Redesigning a minibinder for a Dabb family protein

The target was a Dabb family protein from Actinomycetes.

Target sequence: MSSGRGVLLHGEWWDVSALDQKTRREMSRSIEALEEIDVVRSSMTGVDVFDENALIVLIVLDSFDALAEYRSQPAYQSMAQYIQPLGLYPDKMVQFNIEMPQGAPSPGSKQLLHGCQIDASTIDAAARTVIIDQMRELGRQDFVSAATAGIDLLAGDAISQVMFFDSAEGIHEYRQHPLFSELASSIGRGDLPSTSFSLELGDHPW

Starting minibinder: MREEVKAAIDQIEELLKYPDLSFDEKFILQDIKTVFKRYMDPDDPDGPFDDGTINSYMRLYDIVAEPIKQQ

A model of the two together, with the target as the first chain:
């Protein structure tokens, strides 16, 4: 269920395969503390449901302006100091920044969050439009509760997609849909690097 | 505004050459540069950003850049 006004979805995907479990938990806790920053509407942090080595962070902010404020906060600086020596940036991190004009669903339900980012630097604007249109059409399917797709605000020439499903069953319907096969073919035909994640909301053990 | 943004882009490019930038210094400076470059490019389908957004990122730039300049 959307909030009824637009938001910025700020997401981070971290490859934590090189970290032991104690370090992963400490990193997760330092990131979770960021939800106390005033401009953060909500925060969703957890381990990917299909990849135990992927730590996912999604921060819902009022606007792209709010992202600047968020990063200026002492709590953000403290988290950055913790992550610095882990050596994960830039090679083990992917950042998502995409607007969702309809608003994001409220956390605390059994929703599944799915995101995908495509490196589109090697294809032209027309080819990027085809991929974005495919993502948006998938976002309009009955099993999708909310979605956005478009050119990422910060990640270079990237296309970002974020989708919310009412349940984990939605990801299976998504992956079986003919439009998903078309999207996957478009990505594969271009040999486009991609990052995807899936995070269970509301009942996650975090 | 556009002259200030252009100067900031040039300054960020010089700061990114500094050795031993921390994670957040590199991460934030590269993001600010992207915001500013998209503001300067009216053909960008996700930009230009409005002046309020630019002011917000100028404030962030000032916070991040000042400690680096003093190294």
């Amino acid at each position: 269920m959307s909030s009824g006004r637009g938001v910025l979805l700020h997401g981070e995907w971290w490859d934590v395969s090189a970290l032991d479990q104690k370090t992963r938990r400490e990193m997760s806790r330092s990131i979770e503390a960021l939800e106390e920053i005033d401009v953060v509407r909500s925060s969703m942090t957890g381990v990917d449901v299909f990849d135990e080595n992927a730590l996912i962070v999604l921060i819902v902010l009022d606007s792209f302006d709010a992202l600047a404020e968020y990063r200026s906060q002492p709590a953000y600086q403290s988290m950055a100091q913790y992550i610095q020596p882990l050596g994960l940036y830039p090679d083990k991190m992917v950042q998502f920044n995409i607007e969702m004009p309809q608003g994001a669903p409220s956390p605390g339900s059994k929703q599944l969050l799915h995101g995908c980012q495509i490196d589109a630097s090697t294809i032209d604007a027309a080819a990027r439009t085809v991929i974005i249109d495919q993502m948006r059409e998938l976002g309009r399917q009955d099993f999708v509760s909310a979605a956005t797709a478009g050119i990422d605000l910060l990640a270079g020439d990237a296309i970002s997609q974020v989708m919310f499903f009412d349940s984990a069953e939605g990801i299976h319907e998504y992956r079986q849909h003919p439009l998903f096969s078309e999207l996957a073919s478009s990505i594969g035909r271009g040999d486009l690097p991609s990052t995807s994640f899936s995070l269970e909301l509301g009942d996650h053990p975090w | 505004m556009r002259e200030e943004v252009k100067a900031a882009i040039d300054q960020i490019e010089e700061l990114l050459k500094y050795p031993d930038l921390s994670f957040d210094e590199k991460f934030i400076l590269q993001d600010i540069k992207t915001v500013f470059k998209r503001y300067m490019d009216p053909d960008d389908p996700d930009g230009p950003f409005d002046d309020g957004t630019i002011n917000s990122y100028m404030r962030l730039y000032d916070i991040v850049a000042e400690p680096i300049k003093q190294q």

All structures and binding effects described here were predicted by computer, not measured.

The first step paired two swaps in the binder, D to V at position 31 and S to P at position 56, and predicted binding was far weaker. D31 had formed a salt bridge with target R71 and a hydrogen bond to target Q95, while S56 had rested against target D65. The variant could not be placed reliably on the target. Valine cannot make those polar bonds and proline tends to disrupt a helix, so either could have been responsible. The starting design remained the current lead.

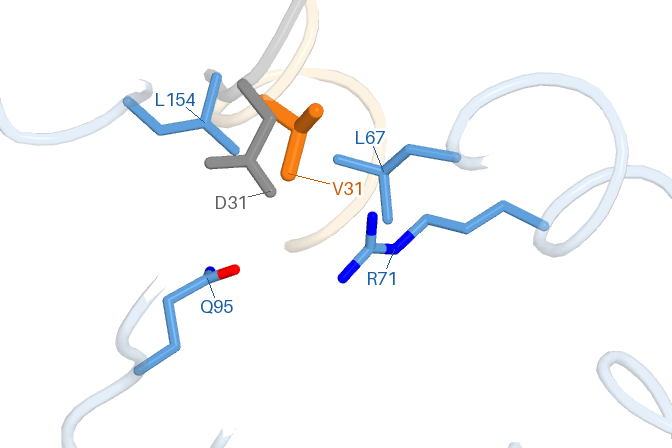
D to V at position 31 near target R71, Q95 and L154, with the old side chain in gray, the new one in orange and target residues in blue. Each close-up shows one of several predicted models, with close polar atoms joined by dashes; the description keeps to bonds found in a majority of the models.

Swapping L to D at position 60 sharply decreased predicted affinity and was discarded. From the binder's third helix, L60 had nestled against target A68, R71 and S72. With aspartate, the binding arrangement became uncertain. Burying a charge is costly, and the nearby arginine probably could not compensate for losing a nonpolar side chain.

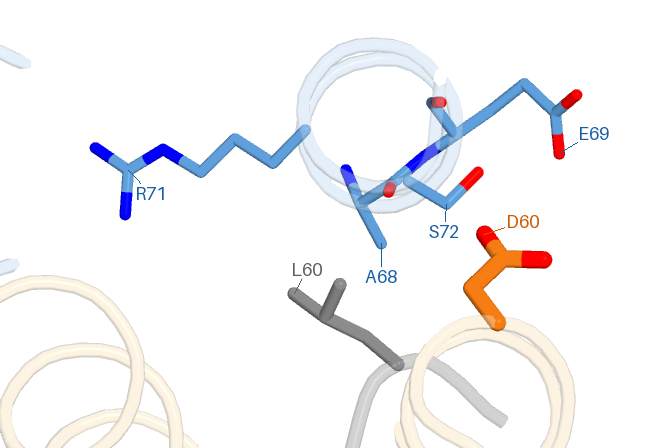
L to D at position 60, with the variant overlaid on the earlier pose beside target A68, E69, R71 and S72.

With I to Q at position 63, computed binding held steady. Isoleucine had only grazed target S72, whereas glutamine lay against it and hydrogen-bonded to its backbone. Elsewhere, binder P48 met target L153 and binder S56 left target D65. The extra bond brought no net benefit, and the swap was not kept.

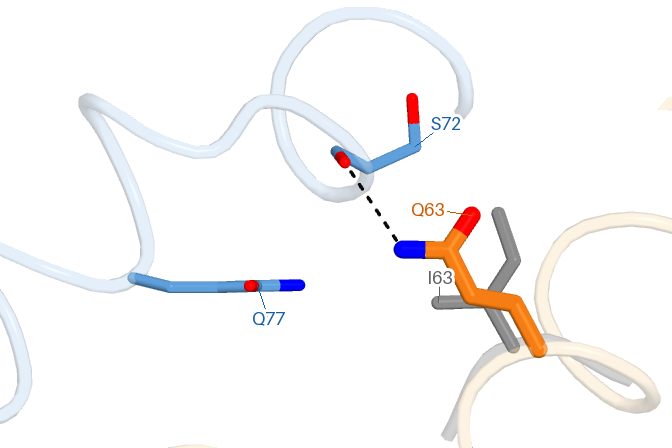
I to Q at position 63, beside target S72 and Q77.

Next came Q to L at position 30, which left predicted affinity about the same. Both side chains merely brushed target Y89, so the greasier one presumably had little to grip. Glutamine stayed.

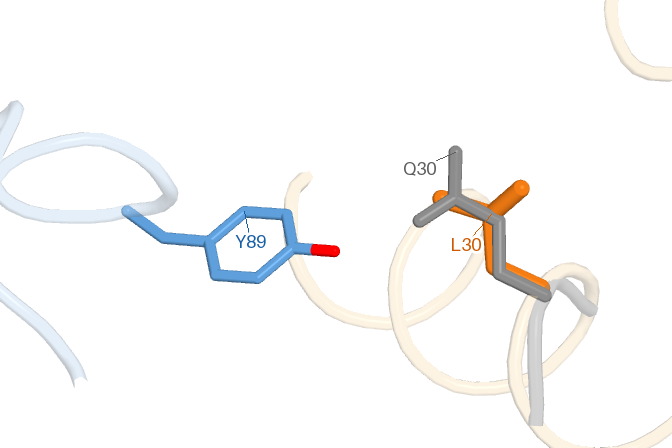
Q to L at position 30, near target Y89.

The swap of R to L at position 38 was computed to be unfavorable and was dropped. From the binder's second helix, arginine had hydrogen-bonded to the backbone of target loop residues D152, L153 and G156. Leucine, whose side chain has no hydrogen-bond donor, kept only faint contact with L153.

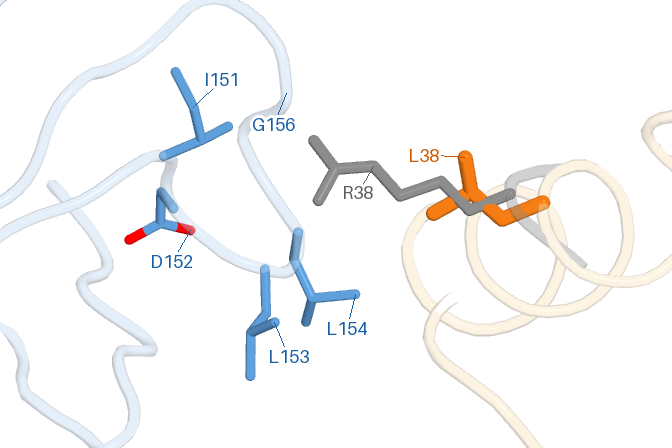
R to L at position 38, facing target D152, L153 and G156.

The following step combined F to D at position 23 with P to Q at position 67, and predicted binding grew stronger. Binder F23 had spread across target W14, A80, I83, Q84 and Y89. Aspartate retained the contacts with Q84 and Y89, including a backbone hydrogen bond to Q84. On the third helix, where proline had made no lasting contact, binder Q67 formed a hydrogen bond to target Q77. Binder F27 and I28 meanwhile lost some contacts. The new bond or a more regular helix may have helped, but neither swap was tested alone. Both entered the current lead.

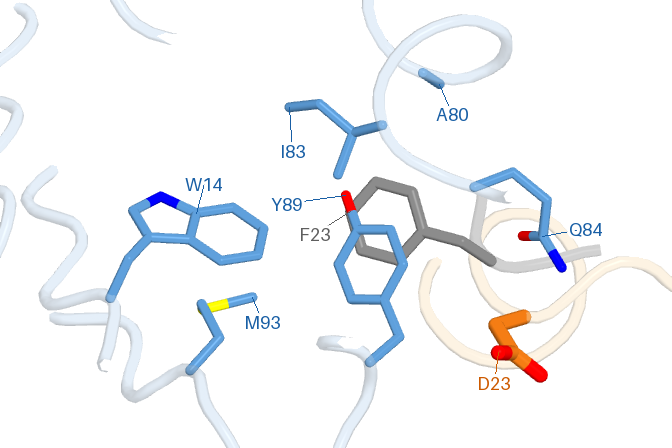
F to D at position 23, among target W14, A80, I83, Q84 and Y89.

After Y to E at position 57, the modelled interface deteriorated badly. This third-helix tyrosine had lain against target F64 and A68 and hydrogen-bonded to the F64 backbone. Glutamate scarcely reached either residue, and new contacts from the binder's second helix did not make up for it. A flexible, charged side chain was likely a poor substitute for a ring on this nonpolar patch, and tyrosine was retained.

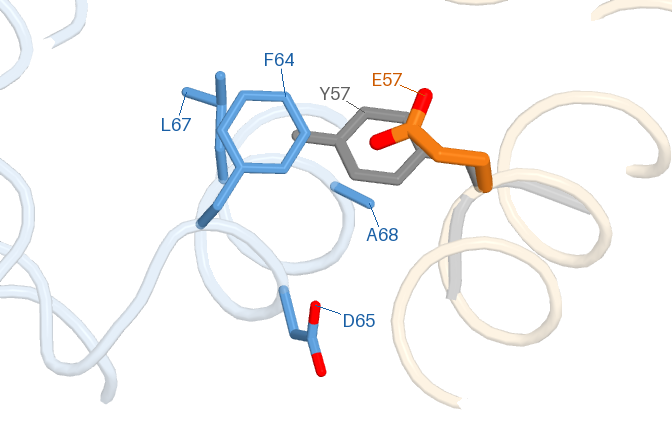
Y to E at position 57, beside target F64 and A68.

Computed binding went down with D to E at position 23. Glutamate still touched target Q84 and Y89, but the backbone hydrogen bond to Q84 disappeared. Since the charge was unchanged, the extra length may have disturbed the local fit. D23 stayed in the current lead.

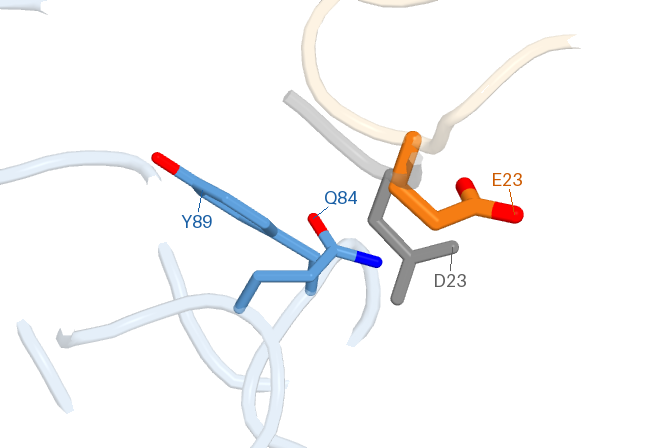
D to E at position 23, next to target Q84 and Y89.

Replacing R with K at position 38 decreased predicted affinity and was not adopted. In the current lead, arginine bonded to the backbone of target D152 and L153, while lysine reached only that of L153. Positive charge alone seemed insufficient, probably because arginine's broad tip can bridge neighboring carbonyls.

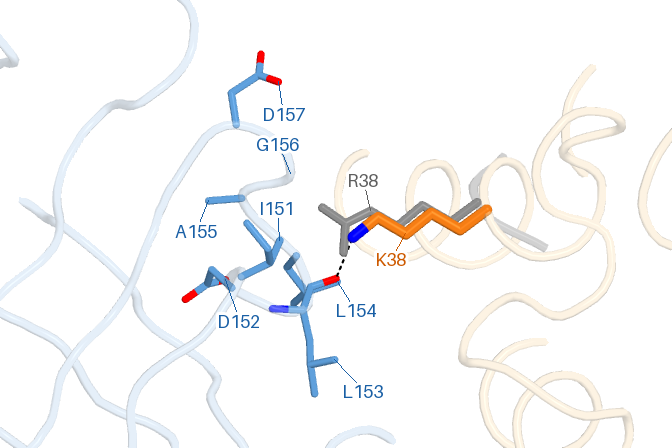
R to K at position 38, along the target loop from I151 to D157.

The swap of Y to I at position 57 made predicted binding much weaker. Isoleucine touched target F64 and L154 but lost A68 and the hydrogen bond, and the binder shifted. Binder D31 gave up its bonds to target R71 and Q95, while binder D24 paired with R71 and came close to the like-charged target E12. Being nonpolar was apparently not enough, which suggested that the ring's shape mattered. Y57 remained.

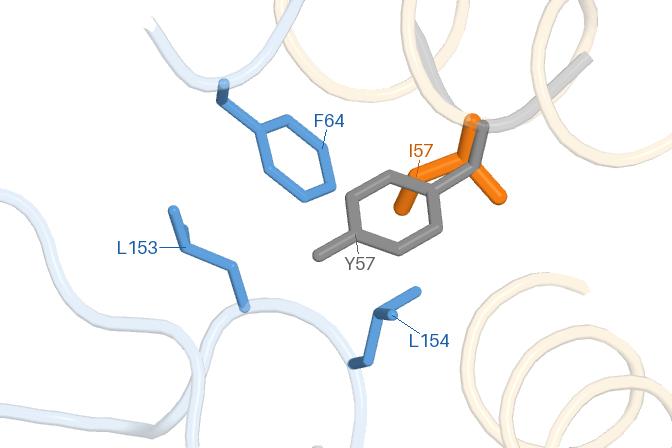
Y to I at position 57, with the old binder overlaid on the new pose near target F64, L153 and L154.

With D to N at position 24, predicted affinity increased. Aspartate had hydrogen-bonded to target Y76 and touched A80. Asparagine did the same and added contact and a hydrogen bond with target Y89, while binder I28 returned to target R71. A neutral amide can both donate and accept hydrogen bonds, which may have suited these tyrosines better than a charge. This variant became the current lead.

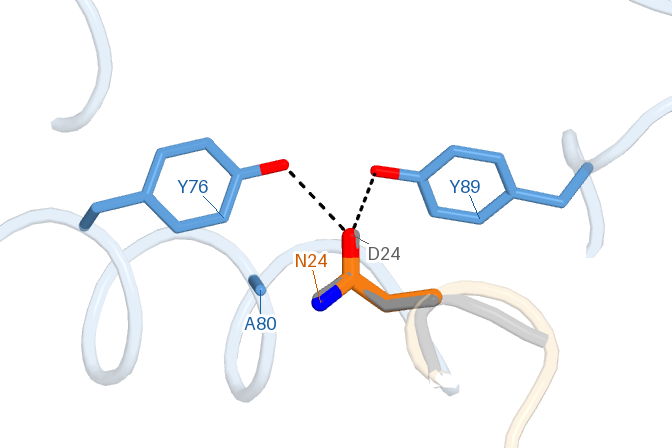
D to N at position 24, beside target Y76, A80 and Y89.

Swapping I to F at position 63 improved the modelled interface and was carried forward too. Where isoleucine had skimmed target S72, the ring settled against both S72 and Q77, and binder N24 gained closer contact with target Y76. Given that glutamine had made no difference here, covering more surface seemed more useful than adding a hydrogen bond.

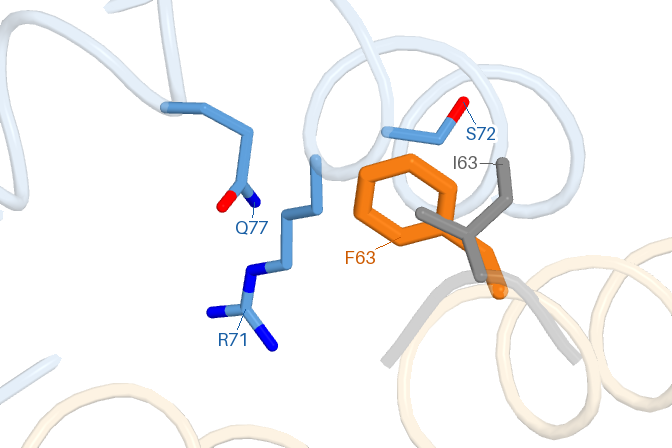
I to F at position 63, near target R71, S72 and Q77.

Another step joined T to V at position 34 with D to E at position 46, and computed binding was essentially unchanged. Valine, similar in shape to threonine, preserved the contact with target L154. In the binder's loop, glutamate lost what had been only a glancing contact with target I151. Neither swap was kept.

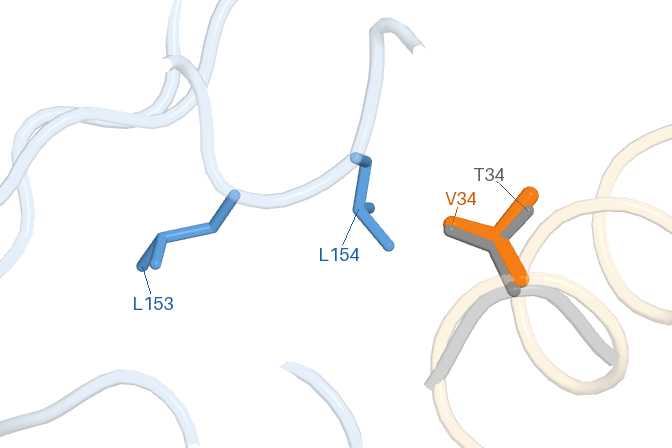
T to V at position 34, beside target L153 and L154.

For F to N at position 27, predicted affinity stayed about level. The ring had touched target R71, Y89, M93 and Q95, whereas asparagine kept only Y89, now with a hydrogen bond. Binder D31 lost its bond to target Q95, and binder R38 gained one to the backbone of target G156. These changes may have balanced out, though the contacts did not clearly explain why the ring was so dispensable. The current lead kept F27.

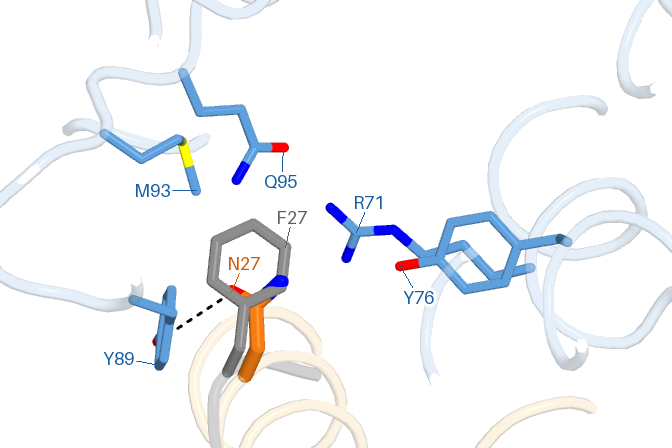
F to N at position 27, among target R71, Y76, Y89, M93 and Q95.

Together, N to F at position 24 and Y to F at position 57 were computed to be unfavorable. Binder F24 lost the hydrogen bond to target Y76, reached Y89 and formed a backbone bond to Q84, while binder D23 lost its hold on Q84. Binder F57 gave up the bond to the target F64 backbone but touched F64, L67 and A68. The pair was set aside.

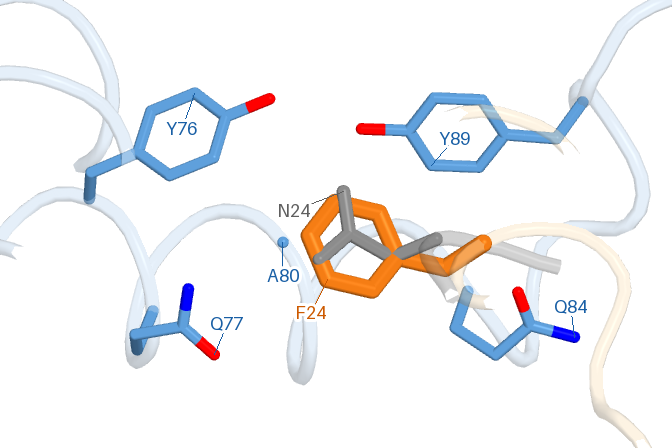
N to F at position 24, near target Y76, A80, Q84 and Y89.

On its own, Y to F at position 57 left predicted binding about the same. The hydrogen bond again vanished while the ring lay against target F64, L67 and A68. This implied that the ring mattered more than the hydroxyl, and that the previous loss came mainly from F24. The current lead was unchanged.

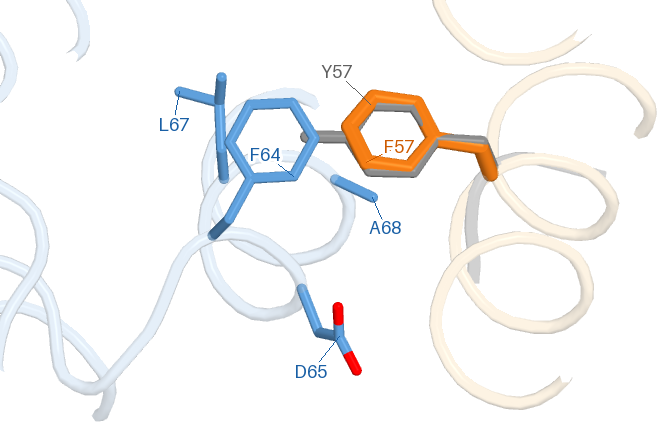
Y to F at position 57, beside target F64, L67 and A68.

The best design overall carried F to D at position 23, D to N at position 24, I to F at position 63 and P to Q at position 67. Its modelled interface was confident, and its predicted binding was far stronger than at the start.

Final minibinder: MREEVKAAIDQIEELLKYPDLSDNEKFILQDIKTVFKRYMDPDDPDGPFDDGTINSYMRLYDFVAEQIKQQ

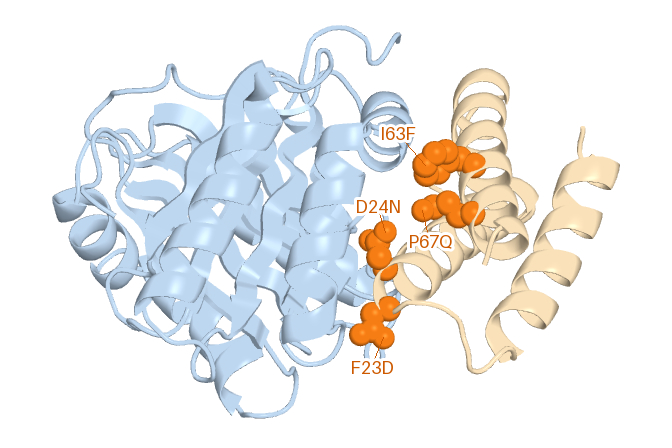
The final complex, with the target in pale blue, the binder in pale orange and side chains that differ from the start as orange spheres.

Against this target, the predictions favored a nonpolar center on the binder's third helix: an aromatic ring at 57 against target F64 and A68, leucine at 60 beside it, and phenylalanine at 63 over target S72 and Q77. Around that center they favored well-fitted polar residues, with arginine at 38 for the target's D152 and L153 backbone, asparagine at 24 for target Y76, and aspartate over glutamate at 23 by target Q84. Binder D31, facing target R71, and binder Q67, facing target Q77, also looked worth keeping, though each was changed only in a pair. Positions 27, 30, 34 and 46 tolerated the swaps tried. The predictions argued against acidic residues at 57 or 60, isoleucine at 57, leucine or lysine at 38, probably a bulky ring at 24, and the combination of valine at 31 with proline at 56.